Reshaping a minibinder for a CGNR zinc finger protein

The target is a CGNR zinc finger domain-containing protein from Actinomycetes, and the binder is a 64-residue minibinder with three helices. All structures and effects on binding described here are computed estimates, and none has been tested by experiment.

Target sequence: MSAETVWTDDHFIAGDAALDFANTVYRRTPELGADLLNSAGSLTAWLHHAKLLPPPEAGRGSVDDSAAALAEARHLRQLFWVIFDAQIDGRDMPTDALAGLFDQACRGLVSDVAIGPDGAMTPFTVHGGLTVLALQGIRLVLSPPPQPVRACDRCGWFYLDTSRSRRRRWCSMKTCGNQAKAARYRSAHPTA

Starting binder: SWDEAPDRVRELGRRKGLDVSEEEAREAVRRFLEGARRNGLPVRPTEKAIVMAFWFVLEARRRR

This is the structural model for those sequences.
Amino acid sequence: MSAETVWTDDHFIAGDAALDFANTVYRRTPELGADLLNSAGSLTAWLHHAKLLPPPEAGRGSVDDSAAALAEARHLRQLFWVIFDAQIDGRDMPTDALAGLFDQACRGLVSDVAIGPDGAMTPFTVHGGLTVLALQGIRLVLSPPPQPVRACDRCGWFYLDTSRSRRRRWCSMKTCGNQAKAARYRSAHPTA
Amino acid sequence: SWDEAPDRVRELGRRKGLDVSEEEAREAVRRFLEGARRNGLPVRPTEKAIVMAFWFVLEARRRR
Repeated sequence: MSAETVWTDDHFIAGDAALDFANTVYRRTPELGADLLNSAGSLTAWLHHAKLLPPPEAGRGSVDDSAAALAEARHLRQLFWVIFDAQIDGRDMPTDALAGLFDQACRGLVSDVAIGPDGAMTPFTVHGGLTVLALQGIRLVLSPPPQPVRACDRCGWFYLDTSRSRRRRWCSMKTCGNQAKAARYRSAHPTA
Repeated sequence: SWDEAPDRVRELGRRKGLDVSEEEAREAVRRFLEGARRNGLPVRPTEKAIVMAFWFVLEARRRR
């Protein structure tokens, strides 16, 4: 039985919250771990760490509400995978997936997000946090930053490539870069 | 129609307690349509599209 995920800064390396959220599972290297969104508690902790949910109040939601929230989050994540893969591959944007992001964003913007005069969005429910995430994903498509979205050559995690060369291949050298380097050395020196 | 979209963005802003100027609303609609066009997304002036255009008001304000 895997314990509930404990989030650290190593899980928030992509340079954008939508990409960090897409990276809550190792799609290309399942041997590195199962789905990191492994409970409703891990979802709320993720949102809190991302500053997309205020600290929890006393009391808890029902199990059914918790399961629905987790399913909603996993669906949003899957939309992100489809969209970001298309963006990286230079393919036409999948319009069904983008429409799904619009639906997610529209469901919560009026009811679950407080909006300040400076345009700041403060979600106050899990659904509101997912709404803000959907909007951030839409931003990467409709108003992209100059840094390209890439996927790690080893584990497939997404990140904004802020390197000066614009040729970064790994989500980080601390993990996947070093593992690829070690594997290449082992292949070149087959003494074991 | 898209001619009425800036007024609908301003109305949504009022419902959220935000005073959106006519110029902000027009620019937000223009930027939303530009992004949608670049991505091959056919859009009509539905309520969802108005919400997305309104978000461009918020995005522009956050960048100031």

The site takes in two helical stretches of the target, around Phe102 and Arg139, and the strands and turn from Val113 to Met121. Each trial is compared with the parent sequence, meaning the best design so far.

What happens when Lys16, in the binder's first helix, goes to Trp? The swap is predicted to be advantageous and enters the parent sequence. Lysine hydrogen-bonds to the target backbone at Leu109, Val110 and Val113 and lies against Val110 and Ile115. Tryptophan gives up those bonds and rests on Leu109 and Val110, a greasy patch that may suit an uncharged side chain better.

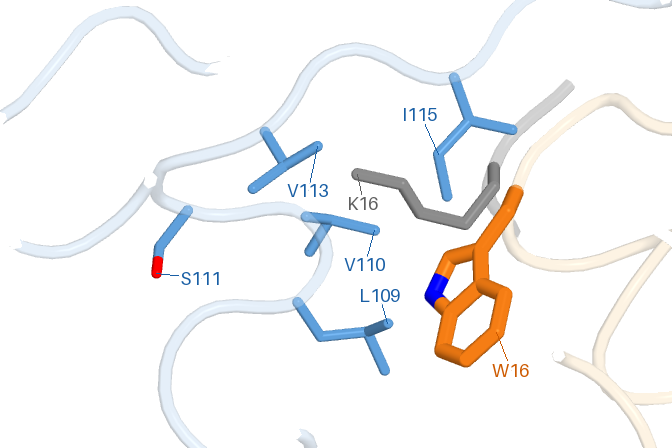
Binder Lys16 to Trp beside target Leu109, Val110, Val113 and Ile115, with the old side chain gray, the new one orange and target residues blue. Only one of the repeated predictions is pictured each time, with dashes for its possible hydrogen bonds; a bond that most other predictions lack is treated as absent in the text.

How does the third helix respond to Met52 to Asn? This is predicted to be severely damaging. Methionine lies against the target's Phe102 and Ala105, whereas the asparagine variant cannot be placed on the target with confidence. A short, polar amide is probably a poor fit for this hydrophobic surface.

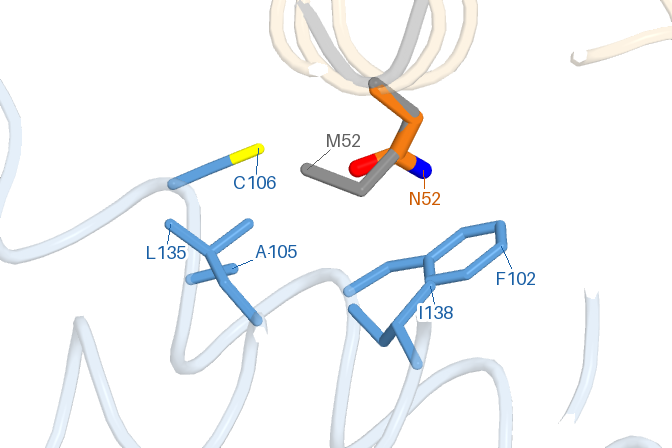
Binder Met52 to Asn near target Phe102 and Ala105, with the variant laid onto the earlier design's pose.

Does Arg63 to Lys, near the binder's tail, matter? It is predicted to be tolerated, with no real change, so the parent sequence stands. Arginine sits near the like charge of the target's Arg139, while lysine makes no lasting contact. Neither appears to contribute much.

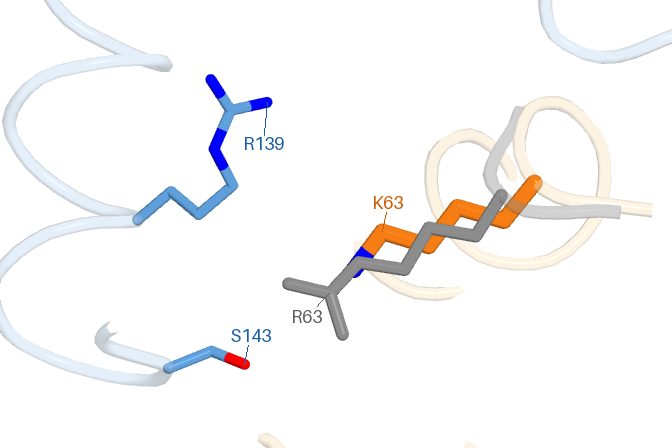
Binder Arg63 to Lys near target Arg139 and Ser143.

What about Leu18 to Arg, in a loop, together with Arg61 to Lys, in the third helix? The pair is predicted to be highly damaging. Leu18 rests on the target's Pro117, which the new arginine only grazes. Arg61 hydrogen-bonds to the Pro117 backbone and lies against Asp118, and lysine keeps neither contact. The binder also shifts position. A weaker hold on this turn may be responsible, but the two swaps cannot be judged separately.

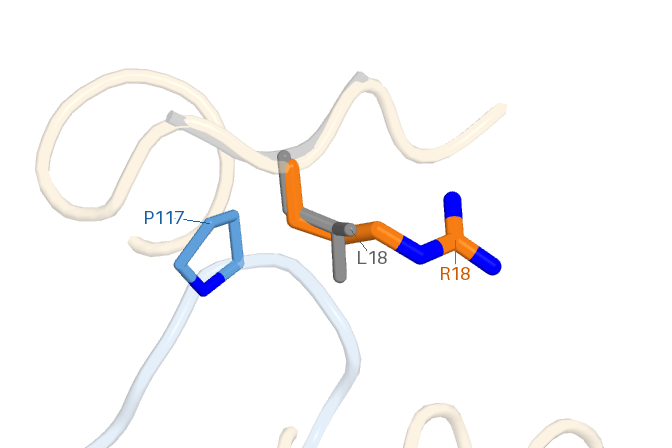
Binder Leu18 to Arg beside target Pro117, with the old binder laid onto the new pose.

How does Arg62 to Ile fare, in the same helix as Arg61? The prediction is that it is damaging. Arginine lies along the target's Gly119 and Ala120, but isoleucine touches only Ala120. The shorter, branched side chain seems to cover less of this strand, and it has no charge to complement the target's nearby Asp118.

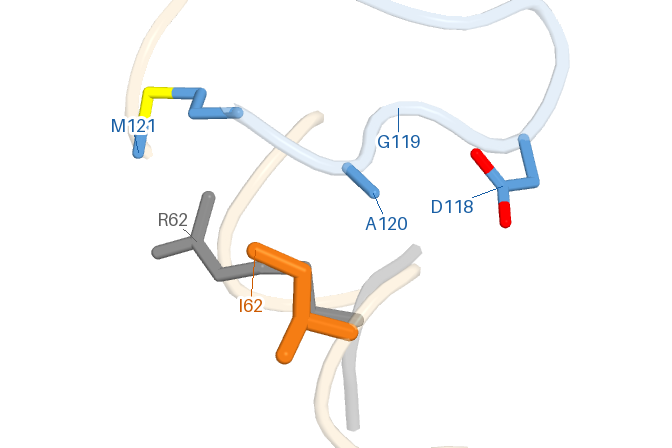
Binder Arg62 to Ile beside target Asp118, Gly119 and Ala120.

What follows from Trp55 to Phe, midway along the third helix? This swap is predicted to be advantageous, and the parent sequence takes it on. Tryptophan touches the target's Met121 and Leu135, and phenylalanine here touches only Leu135. The contacts do not explain the gain, though a smaller ring may settle more easily between the two proteins.

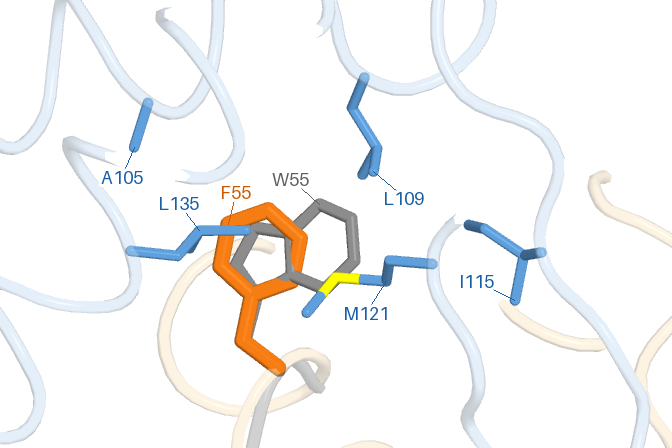
Binder Trp55 to Phe among target Leu109, Met121 and Leu135.

What if Trp16 to Leu is paired with Pro42 to Ile? Together they are predicted to be tolerated, about level with the parent sequence, which is kept. Leucine retains tryptophan's contact with the target's Val110 but loses Leu109. Loop position 42 makes no regular target contact with either residue, and the binder's Met52 picks up the target's Ile138. A smaller nonpolar residue may suffice at 16, although the second swap clouds that reading.

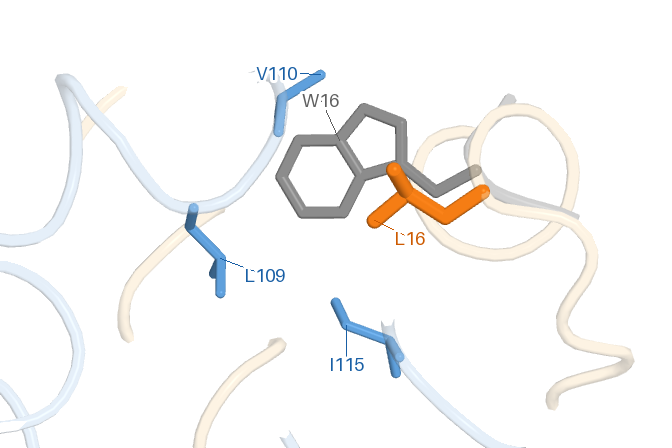
Binder Trp16 to Leu beside target Leu109, Val110 and Ile115.

How do Gly13 to Ala and Glu59 to Met work together? The combination is predicted to be advantageous, and both join the parent sequence. Position 13, in the first helix, stays clear of the target, though alanine generally steadies a helix. In the third helix, methionine gives up glutamate's salt bridge to the target's Arg139 but still lies against that residue and also reaches Ser143. Meanwhile the binder's Trp16 gains the target's Ala114 and Ile115 and a hydrogen bond to the Val113 backbone. Either swap, or both, could account for the benefit.

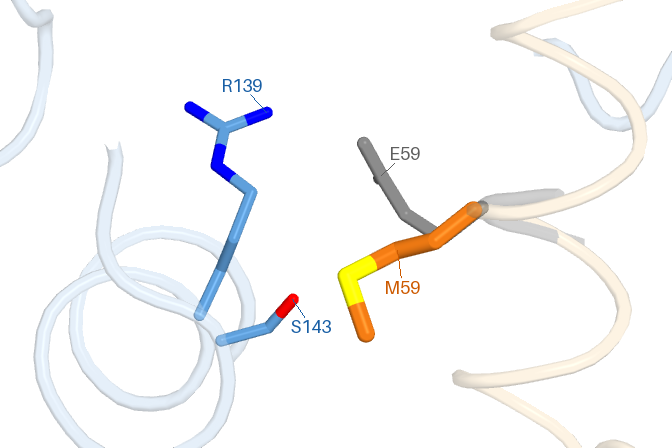
Binder Glu59 to Met beside target Arg139 and Ser143.

What does Gly35 to Thr do in the second helix? It is predicted to be damaging. Glycine just brushes the target's Leu142, and threonine presses against it. However, the binder's Phe32 and Phe56 both lose Leu142, and its Asn39 loses a hydrogen bond to the target's Val141 backbone. The added bulk seems to crowd out more useful contacts.

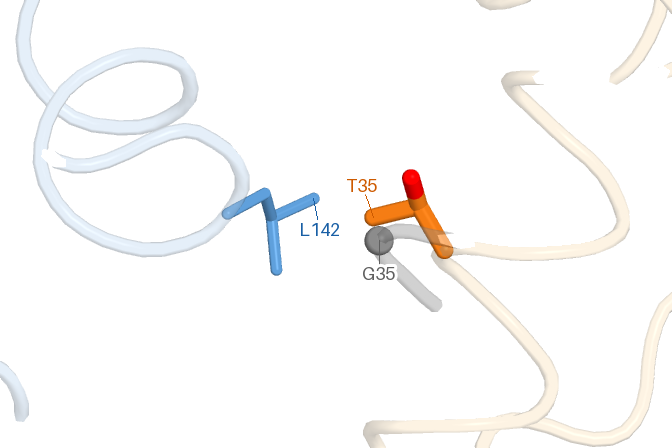
Binder Gly35 to Thr beside target Leu142.

And Phe32 to Val, a turn away in that helix? Here the predicted effect is strongly damaging. Phenylalanine spans the target's Phe102 and Leu142, while valine keeps hold of neither, and the binder's Phe56 also leaves Leu142. Valine is hydrophobic but apparently too short to bridge the two target helices.

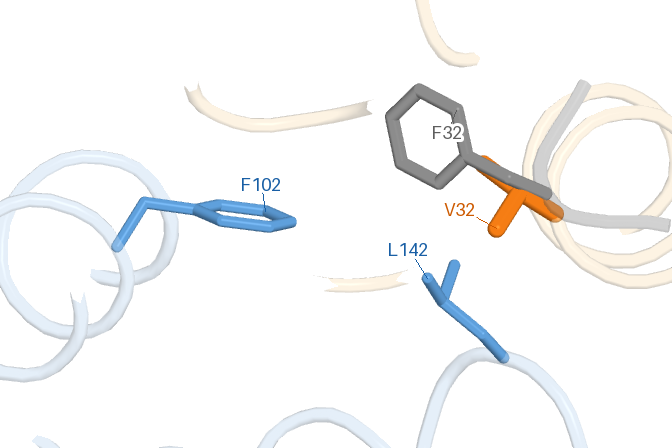
Binder Phe32 to Val near target Phe102 and Leu142.

What comes of Phe55 to Leu? The swap is predicted to be damaging. In the current parent sequence, phenylalanine touches the target's Met121, Leu135 and Arg139, and leucine keeps only Leu135. With tryptophan also trailing phenylalanine, the space seems best filled by a single flat ring.

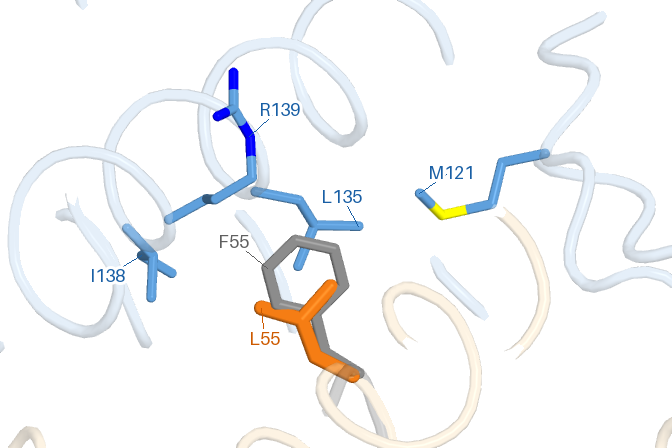
Binder Phe55 to Leu among target Met121, Leu135 and Arg139.

How is Leu58 to Phe received, further along the third helix? It is predicted to be very damaging. Leucine nestles against the target's Ile115, Gly119 and Met121, and phenylalanine loses Met121. The binder's Leu18 and Phe54 also leave the target's Pro117 and Leu109 respectively, and Trp16 loses its hydrogen bond. The ring may be too bulky to sit here without disturbing its neighbors.

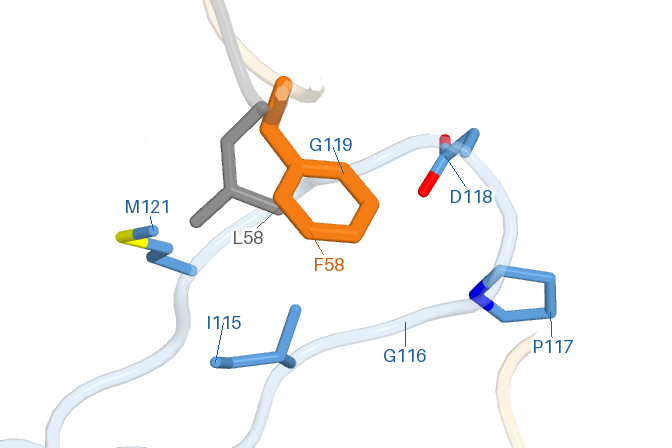
Binder Leu58 to Phe among target Ile115, Gly119 and Met121.

What is the effect of Trp16 to Pro? It is predicted to be tolerated, with no clear gain or loss, so tryptophan stays. Of tryptophan's contacts with the target's Leu109, Val110, Val113, Ala114 and Ile115, proline retains only Ile115. The binder's Arg15 and Leu18 take up Val110 and Ile115 respectively, which may compensate. The large ring appears dispensable.

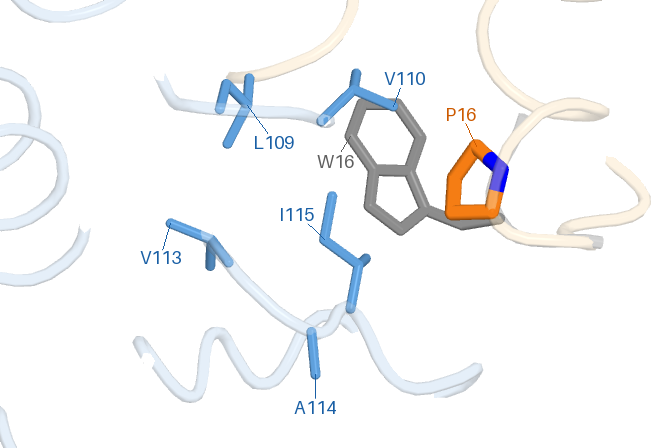
Binder Trp16 to Pro beside target Leu109, Val110, Ala114 and Ile115.

Where does Leu58 to Lys lead? This is predicted to be heavily damaging. Lysine keeps the target's Gly119 and Met121 but loses Ile115, and the binder's Trp16 and Phe54 again shed contacts. Its charge probably sits badly among nonpolar residues. Taken with the phenylalanine result, this suggests that both shape and hydrophobicity matter at 58.

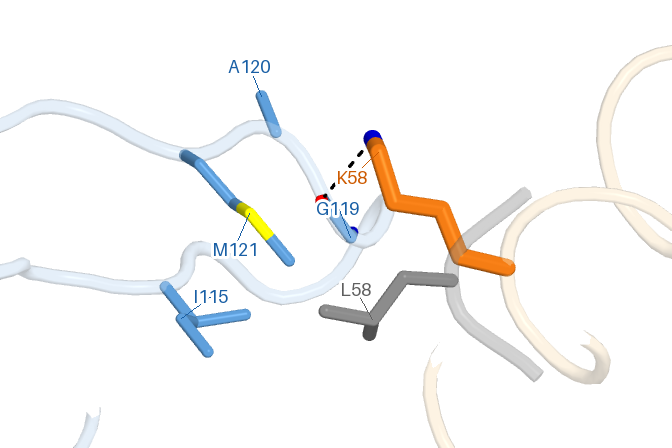
Binder Leu58 to Lys among target Ile115, Gly119 and Met121.

What results from Lys48 to His with Met59 to Phe, both in the third helix? The two together are predicted to be severely damaging. Histidine still touches the target's Cys106 but replaces lysine's salt bridge to Asp103 with a hydrogen bond. Phenylalanine keeps methionine's contact with Arg139 and trades Ser143 for Leu135, while the binder's Trp16 and Phe54 lose contacts. The missing charge pair, the rigid ring or both could be the cause.

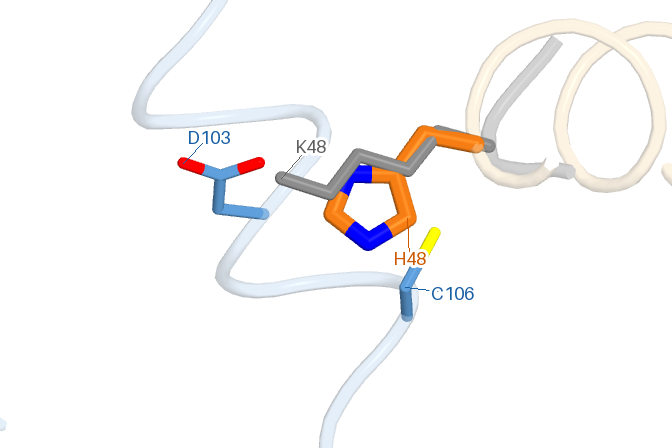
Binder Lys48 to His beside target Asp103 and Cys106.

The best design overall carries Gly13 to Ala, Lys16 to Trp, Trp55 to Phe and Glu59 to Met. It is predicted to be far better than the starting binder, and its interface is modeled with confidence.

Final binder: SWDEAPDRVRELARRWGLDVSEEEAREAVRRFLEGARRNGLPVRPTEKAIVMAFFFVLMARRRR

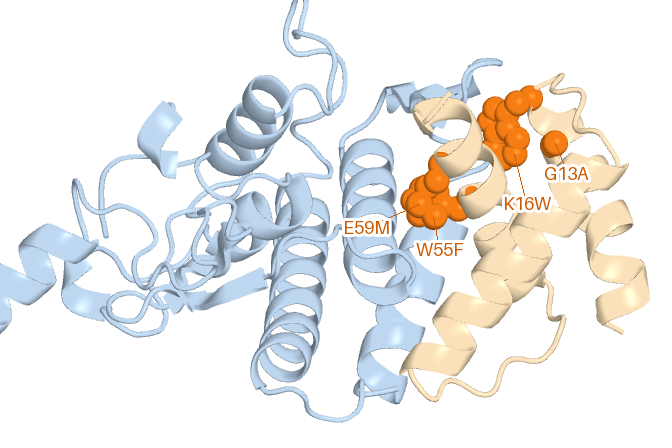
The whole final complex, with the target pale blue, the binder pale orange and the side chains that differ from the start as orange spheres.

So what does this target want from a binder? The predictions favor a closely fitted hydrophobic core. That means Phe32 across the target's Phe102 and Leu142, Met52 against Phe102 and Ile138, Phe55 on Met121 and Leu135, and Leu58 on Ile115, Gly119 and Met121. They favor glycine at 35, leaving room for Leu142, and a nonpolar residue over lysine at 16. At the rim they favor arginine at 62, which pairs with the target's Asp118 in the final model. Ala13, Leu18, Lys48, Met59 and Arg61 also belong to the favored design, though the evidence for each comes from paired swaps.

The predictions argue against a small polar residue at 52, a short side chain at 32, added bulk at 35, a ring or a charge at 58, and either tryptophan or leucine in place of Phe55.